# An antibody Fv against a ribonuclease H-like protein

## The starting interface

The starting design is an antibody Fv modelled against one face of a 14.7 kDa ribonuclease H-like protein from Jeotgalibaca.

Target: MIRVFIDGAANPKKQQSGIGAVLIDNGQQLQLSKSLTDYYDNHETELIALQYVLDYLLESNKQDELIFCHSDSKMLVDAVNKRYSRKENHMKHLNLILTSLKKFSQFYLKWVPERDNRGADQLARVALNK

Starting design: VH: EVQLVQSGPELKKPGASVKVSCKASGYTFTKSYLNWVRQAPGQGLEWMGWINPGKGQPTYADDFKGRFVFSLDTSVSTAYLQISSLKAEDTAVYYCERPHKESNWGQGTLVTVSS VL: DIQVTQSPSSLSASVGDRVTITCITSTDPLGFFNWYQQKPGKVPKLLISGDVFLEPGVPSRFSGSGSGTDFTLTISSLQPEDVATYYCLQLDVDQFTFGQGTKVEIK

Backbone model:
């Protein structure tokens, strides 16, 4: 069983984007922080943060684990649950996410308030600094 | 196509033991958890625990620790539920279930414990 | 320990009625709920996973909703084929817990 927290961050002025994640596996914490090569807005970074974690879990052969994922983005949670987003650029990222999710045995995504997602938020903001 | 095929019904006396089998096909047996679920006649579903065939590591619900043992034979893609010191209240249908987004259930195995 | 209270235990409704079934957990606001349908003599069928996720092939009249510790399965327009017992399952760290079930019948 793995508990995951994800967040994205964007700085439109500096044209910088980043993602952060906290993974908890048997009480062991893994922290992920990645600066993105291209600029993406804050909604797109939430989608990319999820895709990044899915790619990490697949490369680590964790797709058969029970995965509880949390995000403070209602847009992300709604889009994944509905398997649809009205914005074309969001739908592009969402289609990749949905394809990856087919490889997972049990993946759950739930919204949490920002106060319960501080670790992932900080990691995403660290990725923005320079 | 994913299938979970369970062993046939069992009639036992109190104090005996029973071993229920669940043979899996249509997926890589070692890559998915397997749940065990109990349903007494006319009653609701009870989660008993799971086993990870890749790790061989069982987890039991509190009420099912002791007399209930999950085991595997990975060479034949089969999971087992063994119940020792059978009691009348163990009379139930026992299901194996693959926890996947397209959940797959075995057909159930009726175990009847009667004096 | 985690307690899940499912209500009502049974209900009767007319074809076309909106039906609501609720599960409340005693702890863990980060847990998830699955919803199962079991018709008489049949194995359970997963309808909703992860609180709100409609499983493929499940009619769109079924929906899941909820937040915190209060979760709901809704049937927007009850059909004759929806006569069944419905169960929630709370998924949490190393423990799953079924609700007691809700038997749905047609008047």
């Amino acid at each position: 069983m793995i508990r995951v927290f994800i967040d994205g961050a964007a700085n439109p002025k500096k044209q910088q984007s980043g993602i952060g994640a906290v993974l908890i596996d048997n009480g062991q914490q893994l922290q992920l922080s990645k600066s993105l090569t291209d600029y993406y807005d804050n909604h797109e970074t939430e989608l990319i943060a999820l895709q990044y974690v899915l790619d990490y879990l697949l490369e680590s052969n964790k797709q058969d684990e029970l995965i509880f994922c949390h995000s403070d983005s209602k847009m992300l949670v709604d889009a994944v649950n509905k398997r649809y987003s009205r914005k074309e650029n969001h739908m592009k990222h969402l289609n990749l996410i949905l394809t990856s999710l087919k490889k997972f045995s049990q993946f759950y995504l739930k919204w949490v308030p920002e106060r319960d997602n501080r670790g992932a938020d900080q990691l995403a903001r660290v990725a923005l600094n320079k | 196509e994913v299938q979970l095929v369970q062993s046939g019904p069992e009639l036992k006396k109190p104090g005996a033991s029973v071993k229920v089998s669940c043979k899996a096909s249509g997926y890589t047996f070692t890559k998915s958890y397997l749940n065990w679920v109990r349903q007494a006649p006319g009653q609701g579903l009870e989660w008993m625990g799971w086993i990870n065939p890749g790790k061989g590591q069982p987890t039991y619900a509190d009420d099912f620790k002791g007399r209930f043992v999950f085991s595997l034979d990975t060479s034949v893609s089969t999971a087992y539920l063994q119940i020792s010191s059978l009691k009348a209240e163990d009379t139930a249908v026992y299901y194996c279930e693959r926890p996947h987004k397209e959940s797959n259930w075995g057909q159930g195995t009726l175990v009847t414990v009667s004096s | 320990d985690i307690q899940v209270t499912q209500s009502p235990s049974s209900l009767s409704a007319s074809v076309g009625d909106r039906v609501t079934i609720t599960c409340i957990t005693s702890t863990d606001p980060l847990g998830f709920f699955n919803w199962y349908q079991q018709k008489p003599g049949k194995v359970p069928k997963l309808l909703i996973s992860g609180d709100v996720f409609l499983e493929p092939g499940v009619p769109s009249r079924f929906s899941g909703s909820g937040s915190g510790t209060d979760f709901t399965l809704t049937i927007s327009s009850l059909q004759p084929e929806d006569v069944a017992t419905y169960y929630c399952l709370q998924l949490d760290v190393d423990q799953f817990t079924f609700g007691q079930g809700t038997k749905v019948e047609i008047k």

All structures here are computed, so every effect on binding is a prediction, not a measurement. H: and L: mark the binder's heavy and light chains, each numbered sequentially; unprefixed residues belong to the target.

The light chain covers the target's strands: L:F32 lies against F68, H70, Y108, L109 and K110, while L:D92 and L:D51 form salt bridges with R3 and K110. The heavy chain meets the loop around D64 and E65 and reaches S105 and Q106 through CDR-H3. Each trial is compared with the parent sequence, the best design so far.

## The CDR-L2 edge

Trial 1. Does L:V52→F + L:F53→Y reduce affinity for the target?

Result: No, predicted affinity stays about level, and the parent sequence stands. L:F52 loses valine's contact with N81, while L:Y53 leaves R83 to rest against N81 and hydrogen-bond with it. Gains and losses may cancel.

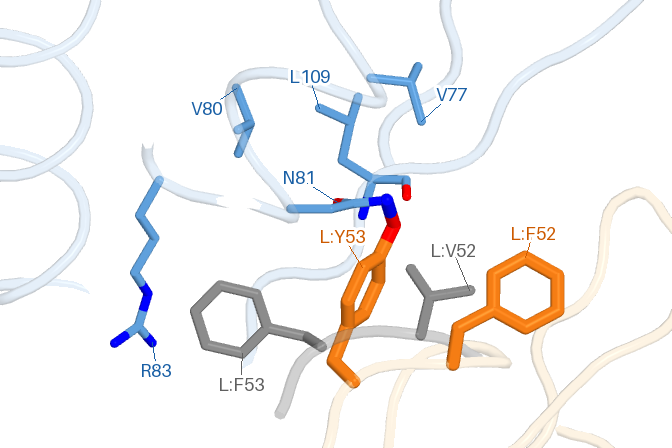
L:V52→F and L:F53→Y near N81 and R83, with old side chains gray, new ones orange and target residues blue, as in every close-up. Each close-up shows one of several predicted models, with close polar atoms joined by dashes; the text follows the consensus of the predictions, so the two can differ.

## The strand face and acidic loop

Trial 2. Could you tell me whether H:Y33→G + L:F32→I + L:F96→W improves affinity?

Result: No, predicted affinity drops. The edits remove the hydroxyl that bonds to E65, take the flat ring off the strands and enlarge the ring against L66. The variant cannot be placed reliably, so its contacts are unknown.

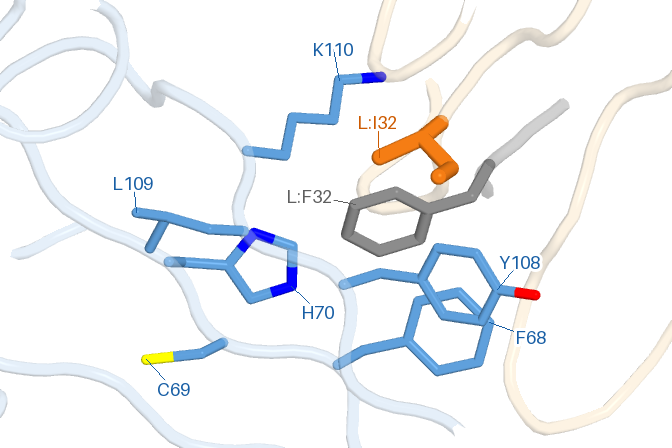
L:F32→I beside F68, H70 and Y108.

Trial 3. How does H:Y33→S + L:F96→L change affinity?

Result: It probably lowers it sharply. Serine may be too short to reach E65 as tyrosine does, and leucine offers L66 less surface. With the binding position uncertain, both explanations are inferences.

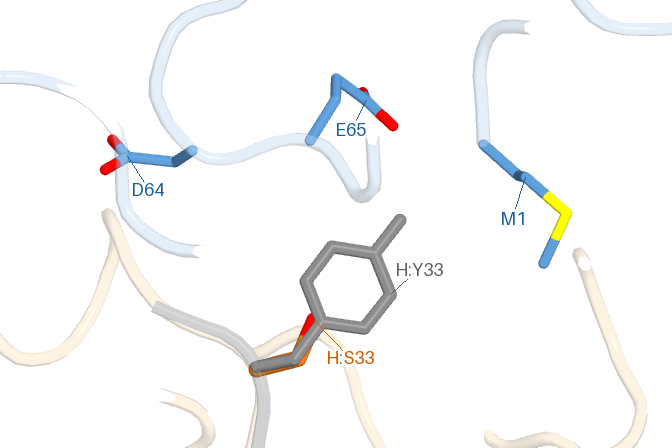
H:Y33→S near M1, D64 and E65, with the variant laid onto the parent's pose.

Trial 4. What happens to binding with L:L30→F + L:F32→L + L:G50→Q?

Result: Predicted binding deteriorates badly, and no dependable pose emerges. In the parent, L:L30 fits against R3 and H70, L:F32 spans the strands and L:G50 grazes Y108. Added bulk could crowd this face, or the lost ring could leave it underfilled.

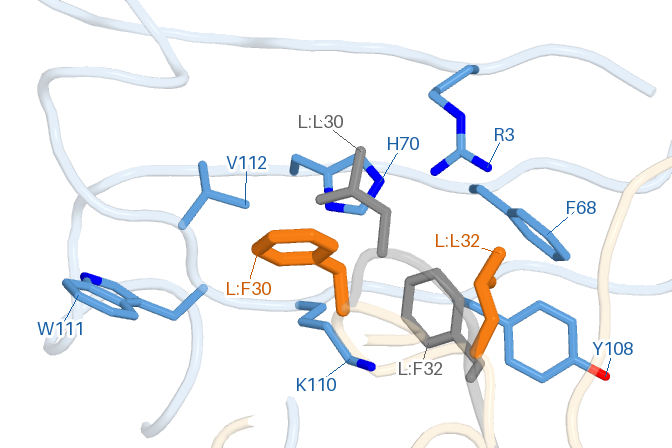
L:L30→F and L:F32→L near R3, H70 and Y108, overlaid on the parent's pose.

Trial 5. Is binding stronger or weaker with H:K31→V + L:F96→V?

Result: Much weaker, by prediction. Valine removes a positive charge beside acidic D64 and shortens the side chain touching L66. Either could matter, but the model settles on no clear arrangement.

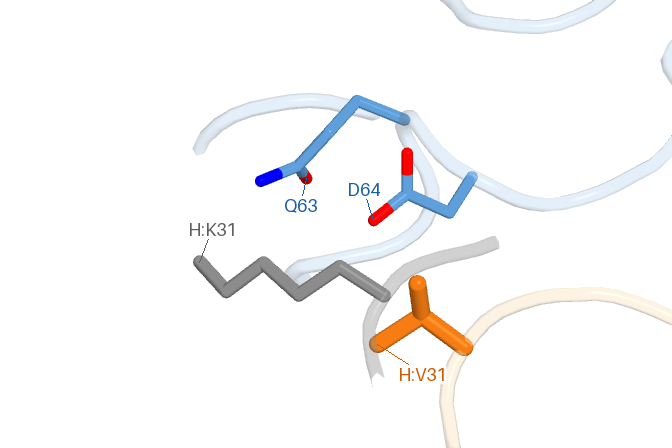
H:K31→V beside Q63 and D64.

Trial 6. Does H:K55→W + L:G50→S reduce affinity?

Result: Yes, predicted affinity falls steeply, and the placement is unreliable. Tryptophan removes a like charge near K62 but cannot replace lysine's salt bridge with E65. Serine also adds a side chain close to Y108.

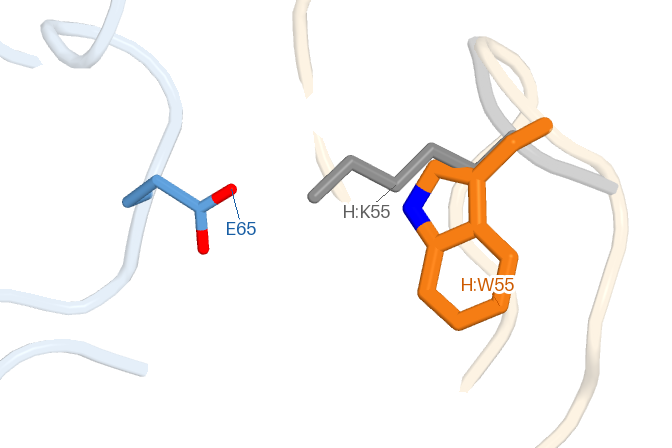
H:K55→W near E65, overlaid on the parent's pose.

## The rim and the CDR3 loops

Trial 7. Would you say that H:N52→F + L:G31→A + L:F53→I improves affinity?

Result: Yes, predicted affinity improves greatly, and this becomes the parent sequence. H:F52 brushes E65, where asparagine had no lasting contact. L:A31 keeps glycine's backbone hydrogen bond to K110, and L:I53 rests on N81 instead of R83. Alanine may stiffen its loop, but these small contact changes do not explain so large a gain.

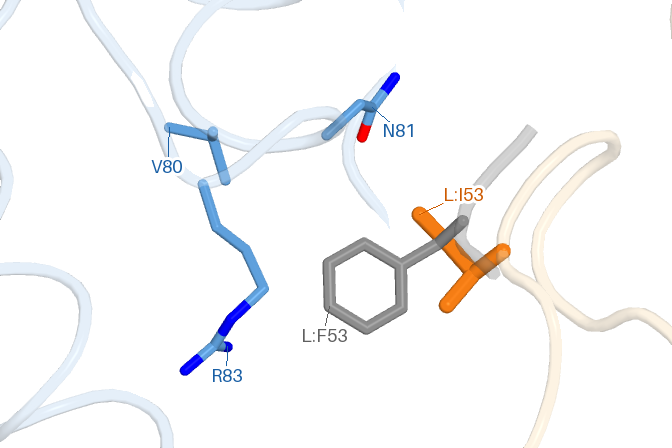
L:F53→I beside V80, N81 and R83.

Trial 8. How does H:P99→M + L:E55→Q change affinity?

Result: It probably raises it, and both edits carry forward. In this parent, proline only skims Q106; methionine hydrogen-bonds to it through the backbone and reaches hydrophobic L66, plausibly filling spare room. Position L:55 stays clear of the target. Elsewhere, H:K31 gains a salt bridge with D64, while L:V93 leaves F68.

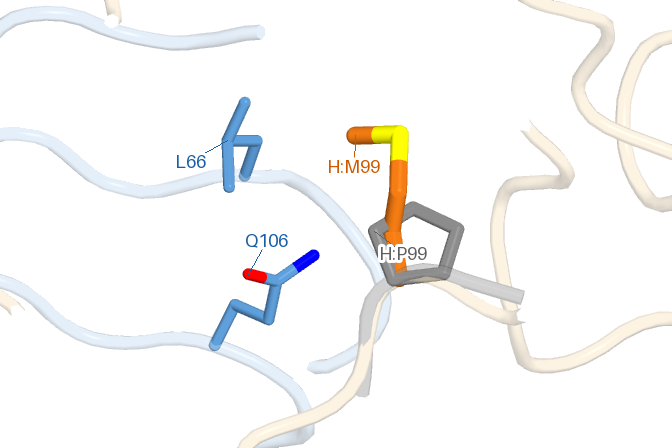
H:P99→M beside L66 and Q106.

Trial 9. What happens to binding with L:F33→M + L:L91→I + L:Q95→R?

Result: Binding probably improves, giving a new parent sequence. Leucine at L:91 touches Y108, whereas isoleucine also reaches F68, so its branching may suit this aromatic patch. The other two positions make no steady target contact, though they could act indirectly. L:V93 moves from M1 to F68, and L:N34 regains a hydrogen bond to Y108.

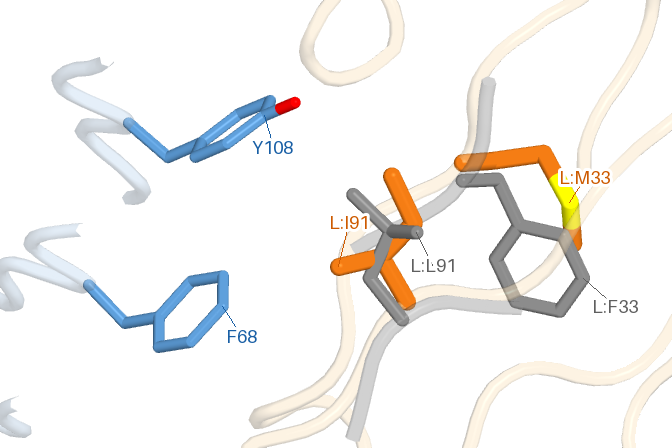
L:L91→I and L:F33→M, with F68 and Y108.

## CDR-L1 and the target's N-terminus

Trial 10. Is binding stronger or weaker with L:L30→A + L:A31→I + L:F32→L?

Result: Far weaker in the prediction. L:A30 touches K110 instead of R3, F5 and H70, and L:I31 loses the backbone bond to K110. L:L32 retains only Y108 and K110. CDR-H3 also lets go of S105, suggesting that CDR-L1 helps seat the whole Fv.

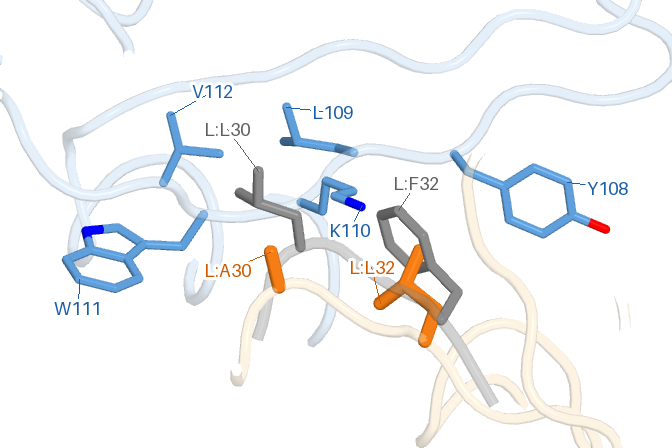
L:L30→A and L:F32→L near Y108 and K110, with the old binder laid onto the new pose.

Trial 11. Does H:Y33→V + L:F96→L reduce affinity?

Result: Yes, a large reduction is predicted. The parent's H:Y33 lies against M1, E65 and L66, hydrogen-bonding to E65 and the M1 backbone, while L:F96 touches M1. Neither smaller replacement holds any contact, so reach seems important here.

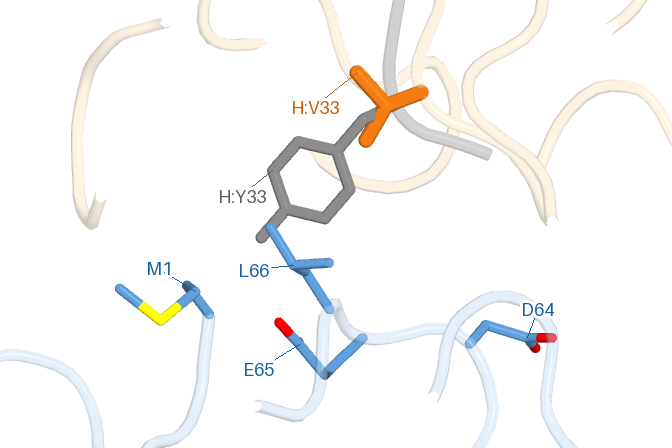
H:Y33→V near M1, E65 and L66.

Trial 12. Can you tell me whether L:L30→S + L:V52→Q improves affinity?

Result: No, predicted affinity drops sharply. Serine hydrogen-bonds to R3 but gives up leucine's packing against R3, F5 and H70, probably a poor trade. L:Q52 just grazes N81, as valine does. H:K31 also loses its salt bridge with D64.

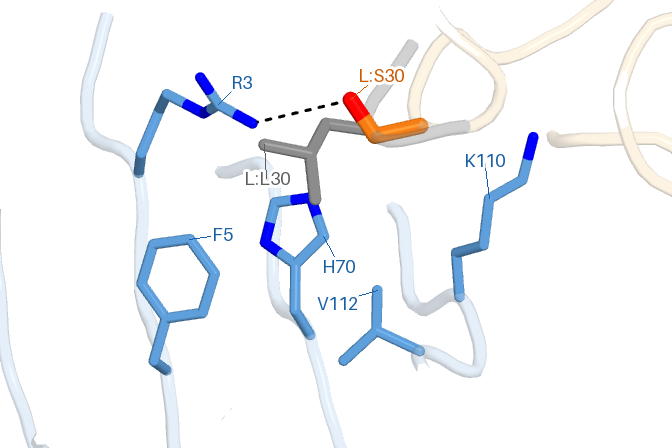
L:L30→S beside R3, F5 and H70.

## Around Y108

Trial 13. How does H:W50→V + H:M99→H change affinity?

Result: It probably raises it, and the variant becomes the parent sequence. Histidine keeps methionine's contact with L66 and adds a hydrogen bond to Y108, which suits a site both greasy and polar. Valine nearly abandons tryptophan's contact with M1, but L:V93 now touches M1 and H:F52 settles against E65. Neither edit can claim the gain alone.

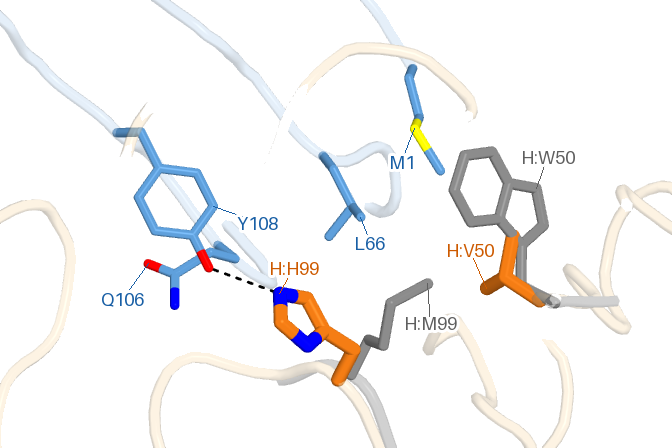
H:M99→H and H:W50→V near M1, L66 and Y108.

Trial 14. What happens to binding with H:F52→G + L:F32→Y + L:D92→N?

Result: Binding probably deteriorates severely. L:Y32 keeps the ring's contacts and adds hydrogen bonds to the C69 and Y108 backbones. However, glycine loses the packing on D64 and E65, and asparagine turns the R3 salt bridge into a neutral hydrogen bond. H:K31 and H:K55 lose their salt bridges too. These losses may outweigh anything tyrosine offers.

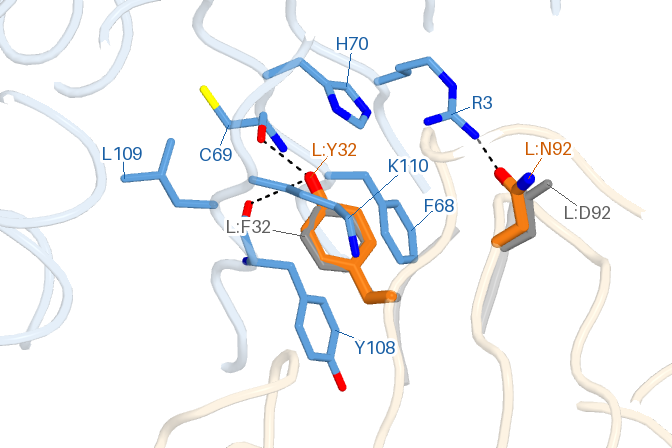
L:F32→Y and L:D92→N near R3, C69 and Y108.

Trial 15. Is binding stronger or weaker with H:H99→M + L:F32→Q + L:D51→P?

Result: It is predicted to be much weaker, and the pose shifts. L:Q32 touches only Y108, proline loses the K110 salt bridge, and H:M99 packs against Y108 without hydrogen-bonding. New salt bridges, H:K55 with D25 and L:D92 with K110, do not compensate. Methionine served earlier parents, so the light-chain edits are likelier causes.

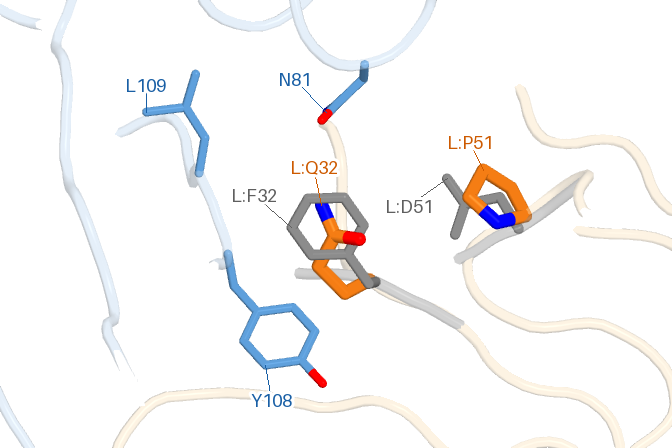
L:F32→Q and L:D51→P near N81, Y108 and L109, with the old binder laid onto the new pose.

## What this target wants

The best design comes from trial 13 and carries the edits of trials 7, 8 and 9. It has a confidently modelled interface and is predicted to bind far better than the start.

Final design: VH: EVQLVQSGPELKKPGASVKVSCKASGYTFTKSYLNWVRQAPGQGLEWMGVIFPGKGQPTYADDFKGRFVFSLDTSVSTAYLQISSLKAEDTAVYYCERHHKESNWGQGTLVTVSS VL: DIQVTQSPSSLSASVGDRVTITCITSTDPLAFMNWYQQKPGKVPKLLISGDVILQPGVPSRFSGSGSGTDFTLTISSLQPEDVATYYCLQIDVDRFTFGQGTKVEIK

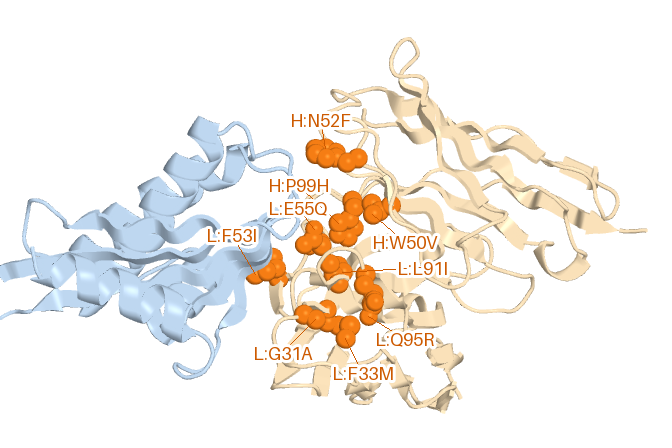
The final complex, with the target pale blue, the binder pale orange and side chains that differ from the start as orange spheres.

On the strands, the predictions favor phenylalanine at L:32, leucine at L:30, a small residue at L:31 and isoleucine at L:91. Around M1, E65 and L66, they favor aromatics at H:33, H:52 and L:96, with histidine at H:99 linking L66 to Y108. They also favor complementary charges: aspartates at L:51 and L:92 for K110 and R3, and lysines at H:31 and H:55 for D64 and E65. H:50 and L:53 appear to tolerate smaller side chains.

Because every trial combines edits, each preference is an inference. The models argue against shrinking H:Y33, L:L30 or L:F96, removing the ring at L:32, or giving up salt bridges and broad packing for a few extra hydrogen bonds.